Substitutions in an antibody Fv against HypA

A histidine just after the first methionine marks one end of this site on the cyanobacterial hydrogenase maturation factor HypA. From there the site runs along a helix and across neighbouring strands and arginine-rich loops.

Target sequence: MHELSLMEAVRDQALAAARAEGARRIAAISLRVGELSGVEVEALRFAFPVVMAGTIAAAAELRIDLEPAECHCAVCEAPFPAPDGCCDCPRCGTISRRLLRGRDLRLLALEVE

Starting Fv: VH: QVQLVQSGAEVKKPGSSVKVSCKASGGSFIFYAYSWVRQAPGQGLEWMGGIFLYRGTTNYAQKFQGRVTITADESTSTAYMELSSLRSEDTAVYYCARGLNLLSSRPDGLAVWGQGTLVTVSS VL: AIRMTQSPSSVSASVGDRVTITCRASQGIDDYLAWYQQKPGRAPKLLISTATSLQSGVPSRFSGGGSGRGFTLTISSLQLEDFATYYCQQDFDYPSTFGQGTKVEIK

The predicted pose of the binder on its target:
């Protein structure tokens, strides 16, 4: 299952960032998950305590922020919301092929002690 | 801790090819994009292309289109860059680098770098 | 391709000085800009992603600013280990491109 392996990647990023700051514990992990990333958020939440067990993040809170998809309209030279991946520019009607955000998974922040 | 370990320096003749390897440690290989960046002596950084296995994408800078091939092997966590029809101006240090964000084919910053591979092209 | 222009090309400075490096894109790139430090014989090191996000382990004297087409990297109080070459990079559109570099030298 990809979400378990994704959470393992998140764990490795979080632990590396905590070590780089000299932290002894992670109290919270904040993720941003793109609307079009293909990630099942509830599967990610389920994997979290299993993956973090035995680490300095074992008691951490997981916070997930969903990132809406946005496209860039080259005609209007501006971003526009693309709910469900609909890339029709609402101002001029041009179909955009440039997705600016909404496809990745980001570690936004750690709260450490 | 993630490390990118590249293959050793090479000396090549004009017209030949070079293939540089980049072995990633620390797992999660398919979820990151890997880029190749070169630097000629005394010059700046130049992005050559990248690969992202999770979504099956490979992108090349137009300057290198037709001469560069970027591949990766998930089972060995190794990315490869092959540059053909070498010229003296291809003399450079070649870096592999891993992107910051998971699942993004655009790295949004190159967070982890290999040690670099010097390729010298001379007659 | 999006051109990235850094200024100045070099700066001579003393320990304790405030140093500001500017990076300008040939078109709007939103916040898809990264800053790197490179010392001779070494690989670049990522300092800042998304124009303003300081990477873990990077000293707080480094800060990034700007959006759209104009960006800055600021070192609030220059230290001995900060003498290096600095690069910006856009990753808004393919091909990704770097600025030409700014060398920060000891005065």
């Amino acid at each position: 299952m990809h979400e378990l392996s994704l959470m393992e990647a998140v764990r490795d990023q979080a632990l590396a960032a905590a070590r780089a700051e000299g932290a002894r514990r992670i109290a919270a992990i904040s993720l941003r998950v793109g609307e079009l990333s293909g990630v099942e958020v509830e599967a990610l939440r389920f994997a979290f305590p299993v993956v973090m067990a035995g680490t300095i993040a074992a008691a951490a809170e997981l916070r997930i922020d969903l990132e809406p998809a946005e496209c860039h309209c080259a005609v209007c030279e501006a971003p526009f919301p693309a709910p469900d991946g609909c890339c029709d520019c609402p101002r001029c009607g041009t179909i955009s092929r440039r997705l600016l955000r909404g496809r990745d998974l980001r570690l936004l922040a750690l709260e450490v002690e | 801790q993630v490390q990118l370990v590249q293959s050793g320096a090479e000396v090549k003749k004009p017209g030949s090819s070079v293939k540089v390897s980049c072995k990633a440690s620390g797992g999660s290989f398919i979820f990151y994009a890997y880029s190749w960046v070169r630097q000629a002596p005394g010059q700046g950084l130049e992005w050559m292309g990248g690969i992202f296995l999770y979504r099956g994408t490979t992108n090349y800078a137009q300057k290198f289109q037709g001469r560069v091939t970027i591949t990766a092997d998930e089972s060995t966590s190794t990315a490869y860059m092959e540059l053909s029809s070498l010229r003296s101006e291809d003399t450079a240090v070649y870096y592999c680098a891993r992107g910051l964000n998971l699942l993004s084919s655009r790295p949004d910053g190159l967070a982890v770098w290999g040690q670099g591979t010097l390729v010298t092209v001379s007659s | 391709a999006i051109r990235m222009t850094q200024s100045p090309s070099s700066v001579s400075a003393s320990v304790g000085d405030r140093v500001t490096i500017t990076c300008r894109a040939s078109q709007g790139i939103d916040d898809y800009l990264a800053w790197y430090q490179q010392k001779p014989g070494r690989a670049p090191k990522l300092l800042i992603s998304t124009a303003t996000s300081l990477q873990s382990g990077v000293p707080s004297r480094f800060s990034g600013g700007g959006s759209g087409r104009g960006f800055t990297l600021t070192i609030s109080s220059l230290q001995l280990e900060d003498f290096a070459t600095y690069y910006c990079q856009q990753d808004f559109d393919y091909p990704s491109t770097f600025g030409q570099g700014t060398k920060v030298e000891i005065k």

Every structure and outcome here came from computer prediction, with nothing measured at the bench. Residues were numbered sequentially along each chain. Each round was built on, and compared with, the best design so far, called the template.

Round 1 combined heavy F31→P and heavy L103→M. F31 had rested on target S5 and L6, and L103 on target L6, D104 and L105. The pair was predicted to be severely damaging. Proline kept only L6, methionine lost L105, and contacts with target Q13, A17 and E21 disappeared further along the helix. Losing the aromatic ring and branched leucine together may have shifted how the Fv sat.

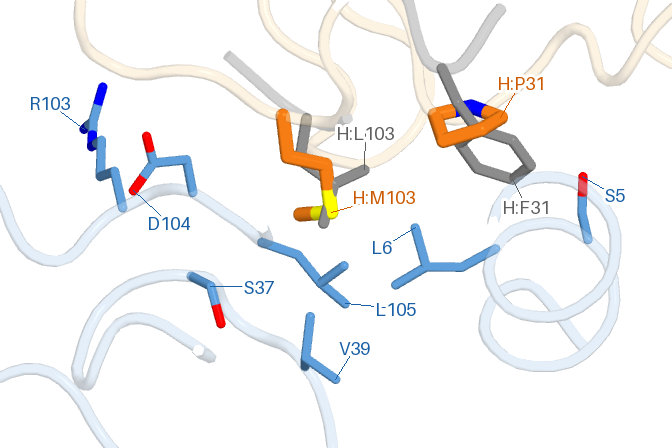
Heavy F31→P and L103→M near target S5, L6, D104 and L105, with old side chains gray, new ones orange and target residues blue. The close-ups each come from a single predicted structure, whose polar contacts are dashed; some don't hold up in repeat predictions, and the text doesn't count them.

Round 2 tried heavy G26→Y and heavy L102→I. G26 had only grazed target D12, whereas L102 lay against target A9 and L105 and shared a backbone hydrogen bond with L105. This variant was expected to be a weaker binder. Tyrosine found no lasting partner. Isoleucine added target V10 but lost the backbone bond, perhaps because branching close to the main chain disturbed the pairing. Heavy R55 also lost its bond to target S37.

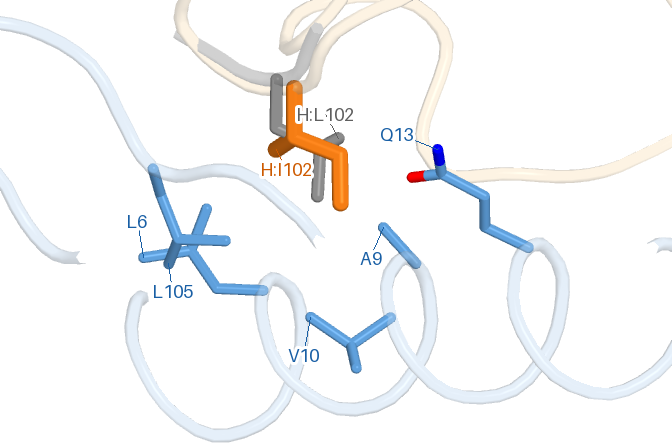
Heavy L102→I among target A9, V10 and L105.

Round 3 introduced heavy Y54→R, at a contact with target H2, and heavy L103→K, beside target L6, D104 and L105. Together they were predicted to impair binding greatly. The Fv could no longer be placed reliably, so no new contacts could be read. A charged lysine plausibly suited the leucine-lined patch poorly.

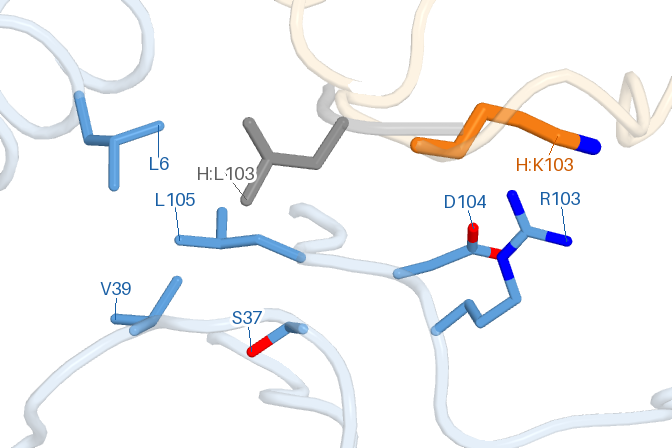
Heavy L103→K beside target L6, D104 and L105.

Round 4 paired heavy R55→Y with light Y32→F. R55 had hydrogen-bonded to the backbone of target S37 and R103 while lying against the like-charged R103 side chain. Light Y32 had touched target L100 and bonded to its backbone. The substitutions were predicted to be tolerated, with no clear gain, and were not kept. Both new rings held the side-chain contacts without the hydrogen bonds, and some helix contacts faded. Heavy Y54 took over the bond to S37, which, with less charge repulsion, may have offset the losses.

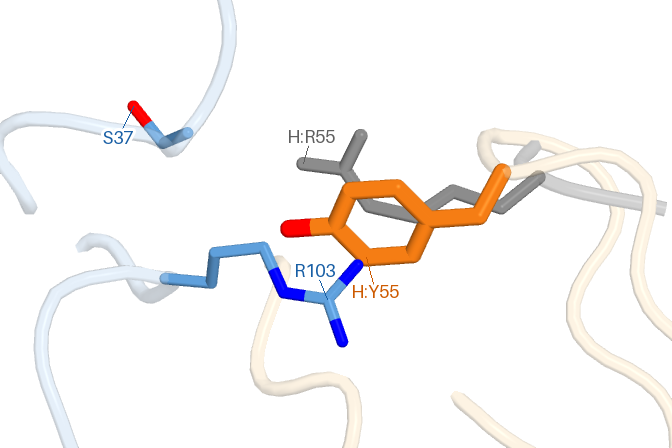
Heavy R55→Y near target S37 and R103.

In round 5, heavy L103→I altered the contact with target L6, D104 and L105, while heavy S104→N replaced a serine that just brushed D104. Weaker binding was predicted. Isoleucine kept both leucines and asparagine took up D104, but the light chain lost target A17 and E21 while gaining a contact with target L100. The result hinted that side-chain shape mattered here as well as hydrophobicity.

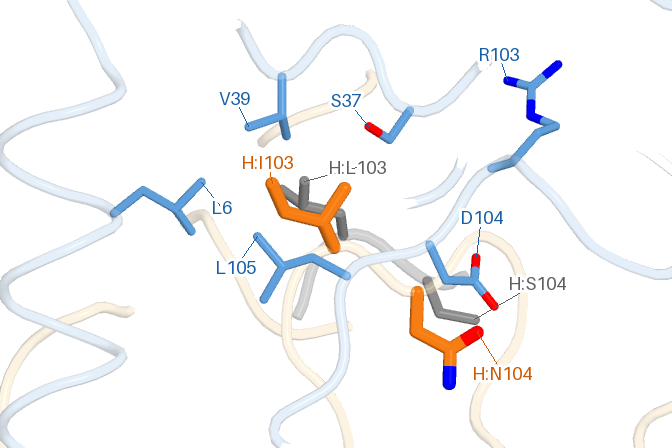
Heavy L103→I and S104→N near target L6, D104 and L105.

Round 6 made heavy L102→V and light T50→S. L102 had supplied contacts with target A9 and L105 and the backbone bond, and T50 had skimmed target R106. The outcome was a far weaker predicted binder, with no dependable model of the complex. Valine branches early like isoleucine and is also shorter, so it may have compromised both backbone pairing and packing, though T50→S was never tested separately.

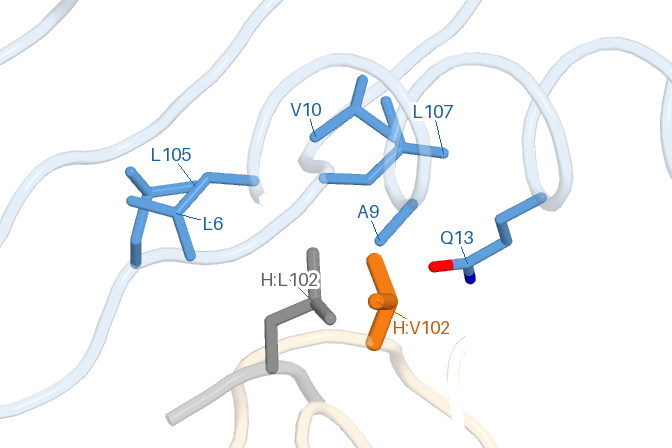
Heavy L102→V facing target A9, V10 and L105.

Round 7 brought in heavy A111→D and light Y94→F, at positions with no persistent target contact. The pair was predicted to be advantageous and became the template. Neither new side chain engaged the target, so contacts did not explain the gain. An effect on the conformation of the heavy and light CDR3 loops was one possibility.

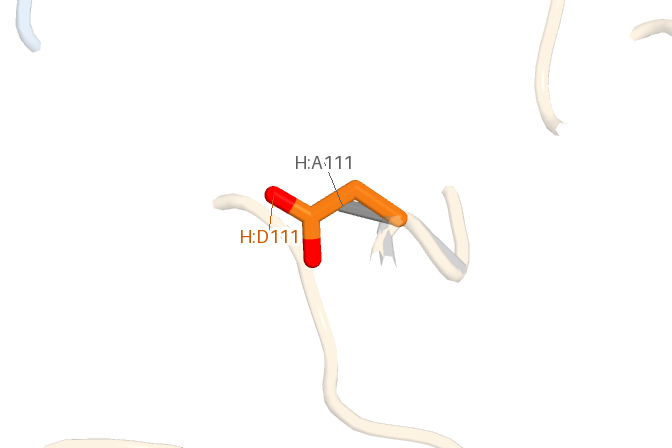
Heavy A111→D, with no target residue near enough to show.

Round 8 tested heavy L103→T and light F92→W. In this template L103 touched target L6, and F92 lay against target H72, R98 and L100. The prediction was a large loss of binding, and the position of the Fv became uncertain. Small, polar threonine may have covered L6 poorly, or tryptophan may have crowded its neighbours.

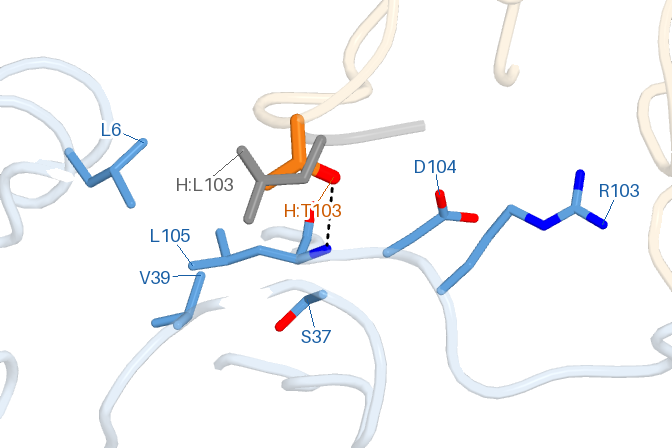
Heavy L103→T near target L6 and L105.

Round 9 combined heavy F52→L and light D91→T, replacing residues that held no regular contact with the target. These were predicted to improve binding and joined the round 7 pair in the template. Both positions stayed out of contact, but light Y32 gained a hydrogen bond to target R101, light S49 gained one to target R106, and heavy L100 replaced heavy N101 against that same arginine. The benefit probably came indirectly, through repositioned neighbours, and could not be assigned to either substitution.

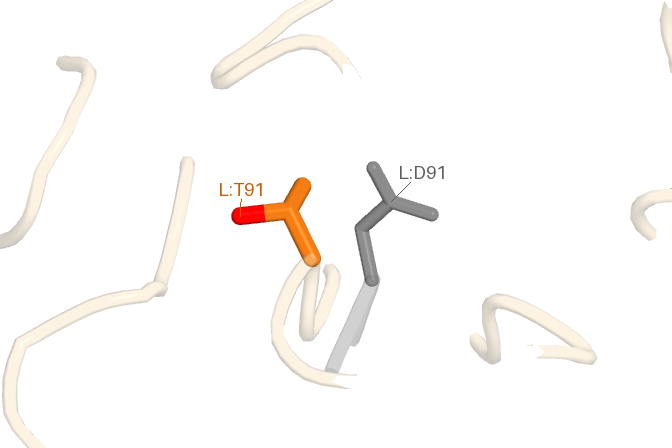
Light D91→T, with no target residue within drawing range.

Round 10 made heavy F31→Y and heavy N101→L. F31 had covered target H2, S5 and L6, and N101 had touched and hydrogen-bonded to target D104. The variant was expected to be a much weaker binder. Tyrosine preserved the ring contacts, and leucine reached D104 and target R106 but could not hydrogen-bond through its side chain. Despite new helix contacts nearby, bonds to the backbone of target S37 and L99 were lost. A nonpolar group against charged residues was a likely cost, although the added hydroxyl could also have contributed.

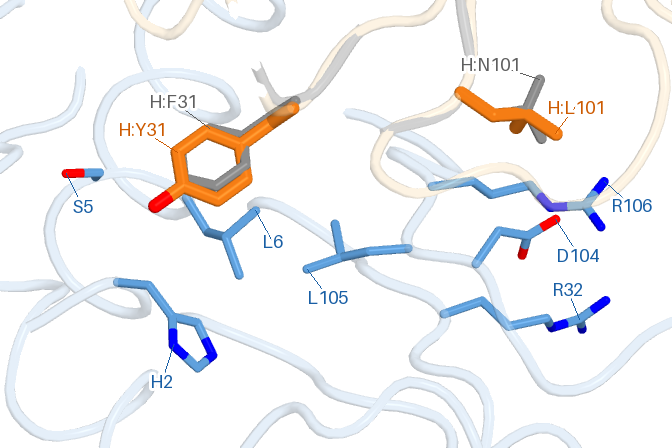
Heavy F31→Y and N101→L with target H2, S5, L6, D104 and R106.

Round 11 tried light D30→N and light Q55→L. D30 by then only brushed target L100 and R101, as Q55 did target R106. Predicted binding was essentially unchanged, and the template stayed. Asparagine grazed target P79 and L100, leucine made no lasting contact, and light D31 formed a salt bridge with R101. Both original residues seemed to have contributed little.

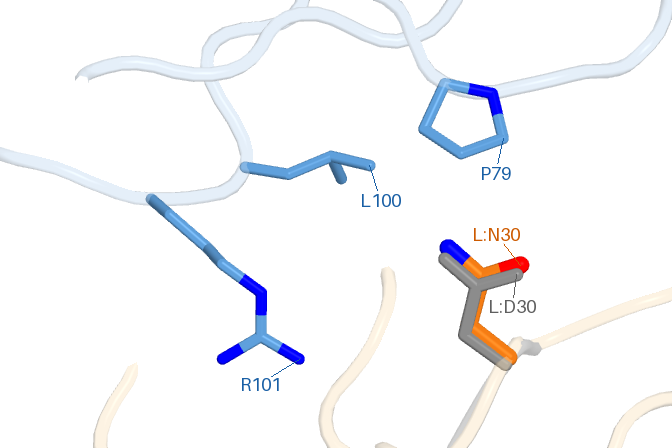
Light D30→N near target P79, L100 and R101.

Round 12 introduced heavy L100→G and heavy D108→T. L100 had bonded through its backbone to target Q13 and leaned on target R106. D108 had formed salt bridges with target R32 and R106, despite sitting near target D104. This combination was predicted to be highly damaging. Glycine kept only the backbone bond, threonine lost touch with the target, and heavy N101 let go of D104. Removing both the countercharge and the nonpolar support for R106 probably loosened this part of the interface.

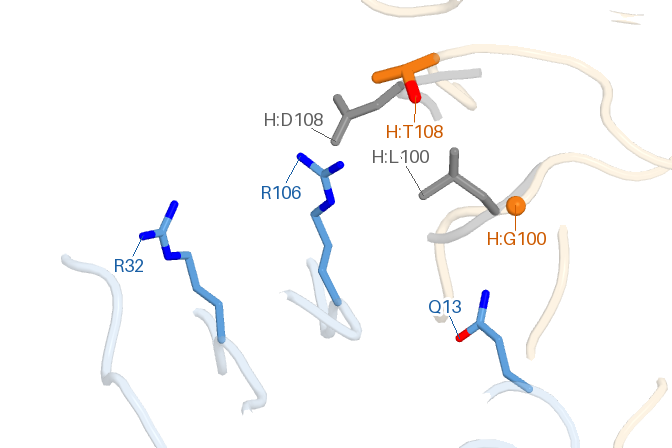
Heavy L100→G and D108→T near target Q13, R32 and R106.

Round 13 paired heavy R106→F with light S56→I. The arginine had hydrogen-bonded to the backbone of target L99 and L100, and the serine had touched target A17. The changes were predicted to impair binding. Phenylalanine, which has no side-chain donor, merely skimmed target R98. Isoleucine added target E21, but heavy L100 lost its bond to target Q13. The missing hydrogen bonds probably outweighed the extra packing.

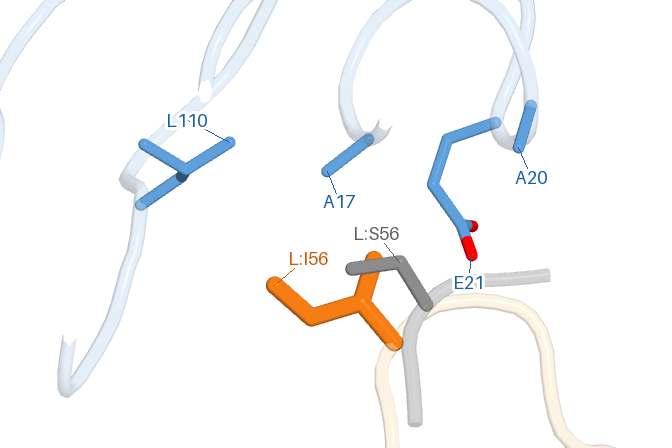
Light S56→I beside target A17, A20 and E21.

Round 14 combined heavy Y54→R with light F92→G, replacing rings that had rested on target H2 and on target H72 and L100, respectively. A weaker binder was expected from this pair. Arginine hardly reached H2, and glycine traded the ring contacts for a backbone bond to target R98. Heavy CDR3 contacts rearranged, and heavy D108 lost its salt bridge to target R106. Lost aromatic packing was a plausible cause. Y54→R still allowed a defined complex here, which cast suspicion on L103→K in round 3, although the templates differed.

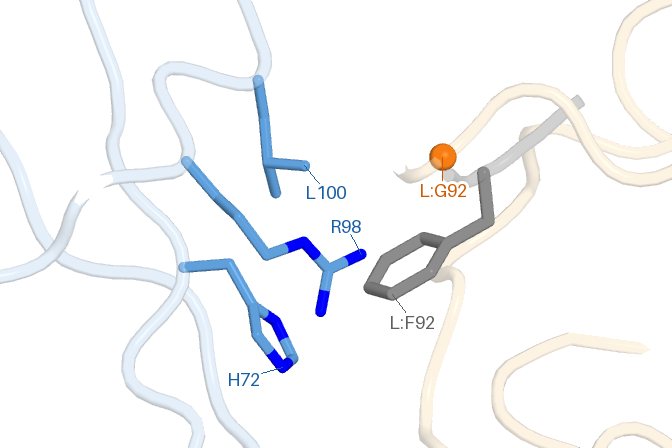
Light F92→G near target H72, R98 and L100.

Round 15 tested light D30→H and light Y32→R. D30 had lain at the fringe of target L100 and R101, while Y32 had touched L100 and hydrogen-bonded to its backbone and to R101. The pair was predicted to be tolerated but no better, and was set aside. Histidine bonded to target H72 and nestled against target A78, P79 and L100. Arginine kept the backbone bond but put positive charge beside R101, and heavy R106 lost its bond to target L99. Gains and losses may have cancelled.

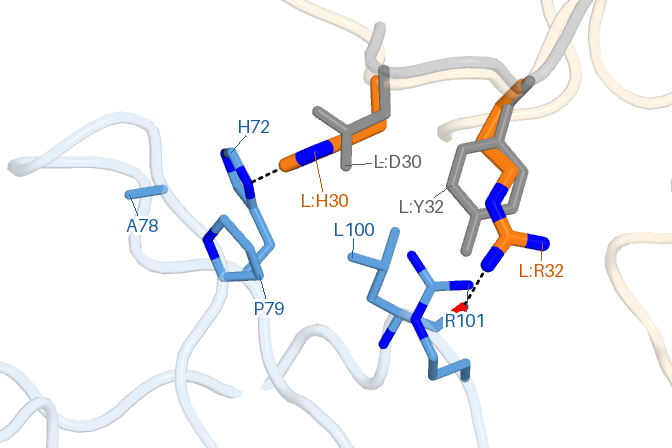
Light D30→H and Y32→R among target H72, A78, P79, L100 and R101.

The best design was the template from round 9, carrying heavy F52→L and A111→D with light D91→T and Y94→F. It was expected to be a much stronger binder than the starting Fv, and its interface was modelled with confidence.

Final Fv: VH: QVQLVQSGAEVKKPGSSVKVSCKASGGSFIFYAYSWVRQAPGQGLEWMGGILLYRGTTNYAQKFQGRVTITADESTSTAYMELSSLRSEDTAVYYCARGLNLLSSRPDGLDVWGQGTLVTVSS VL: AIRMTQSPSSVSASVGDRVTITCRASQGIDDYLAWYQQKPGRAPKLLISTATSLQSGVPSRFSGGGSGRGFTLTISSLQLEDFATYYCQQTFDFPSTFGQGTKVEIK

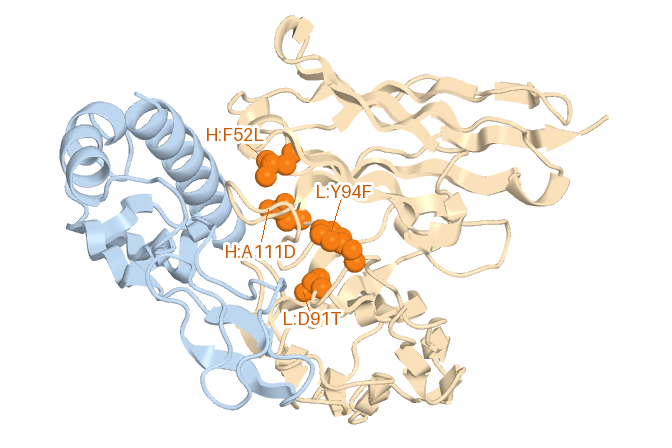
The whole final complex, with the target pale blue, the Fv pale orange and side chains that differ from the start as orange spheres.

Since substitutions always came in pairs, the preferences at single positions remained inferences. The predictions favored leucine at heavy 102 and 103, against target L6, A9 and L105, with the backbone bond to L105 intact. Around the target's arginines and D104, they favored an acid at heavy 108, a nonpolar side chain at heavy 100 and a polar amide at heavy 101. They also favored a hydrogen-bond donor at heavy 106 for the backbone of target L99 and L100, and the original rings at heavy 31, heavy 54 and light 92.

Heavy 55 and light 30, 32 and 55 appeared more forgiving, and the predicted gains came from positions outside direct contact. The changes to avoid were early-branching or polar replacements for the central leucines, and the loss of aromatic cover or of polar partners for the target's charged side chains and exposed backbone.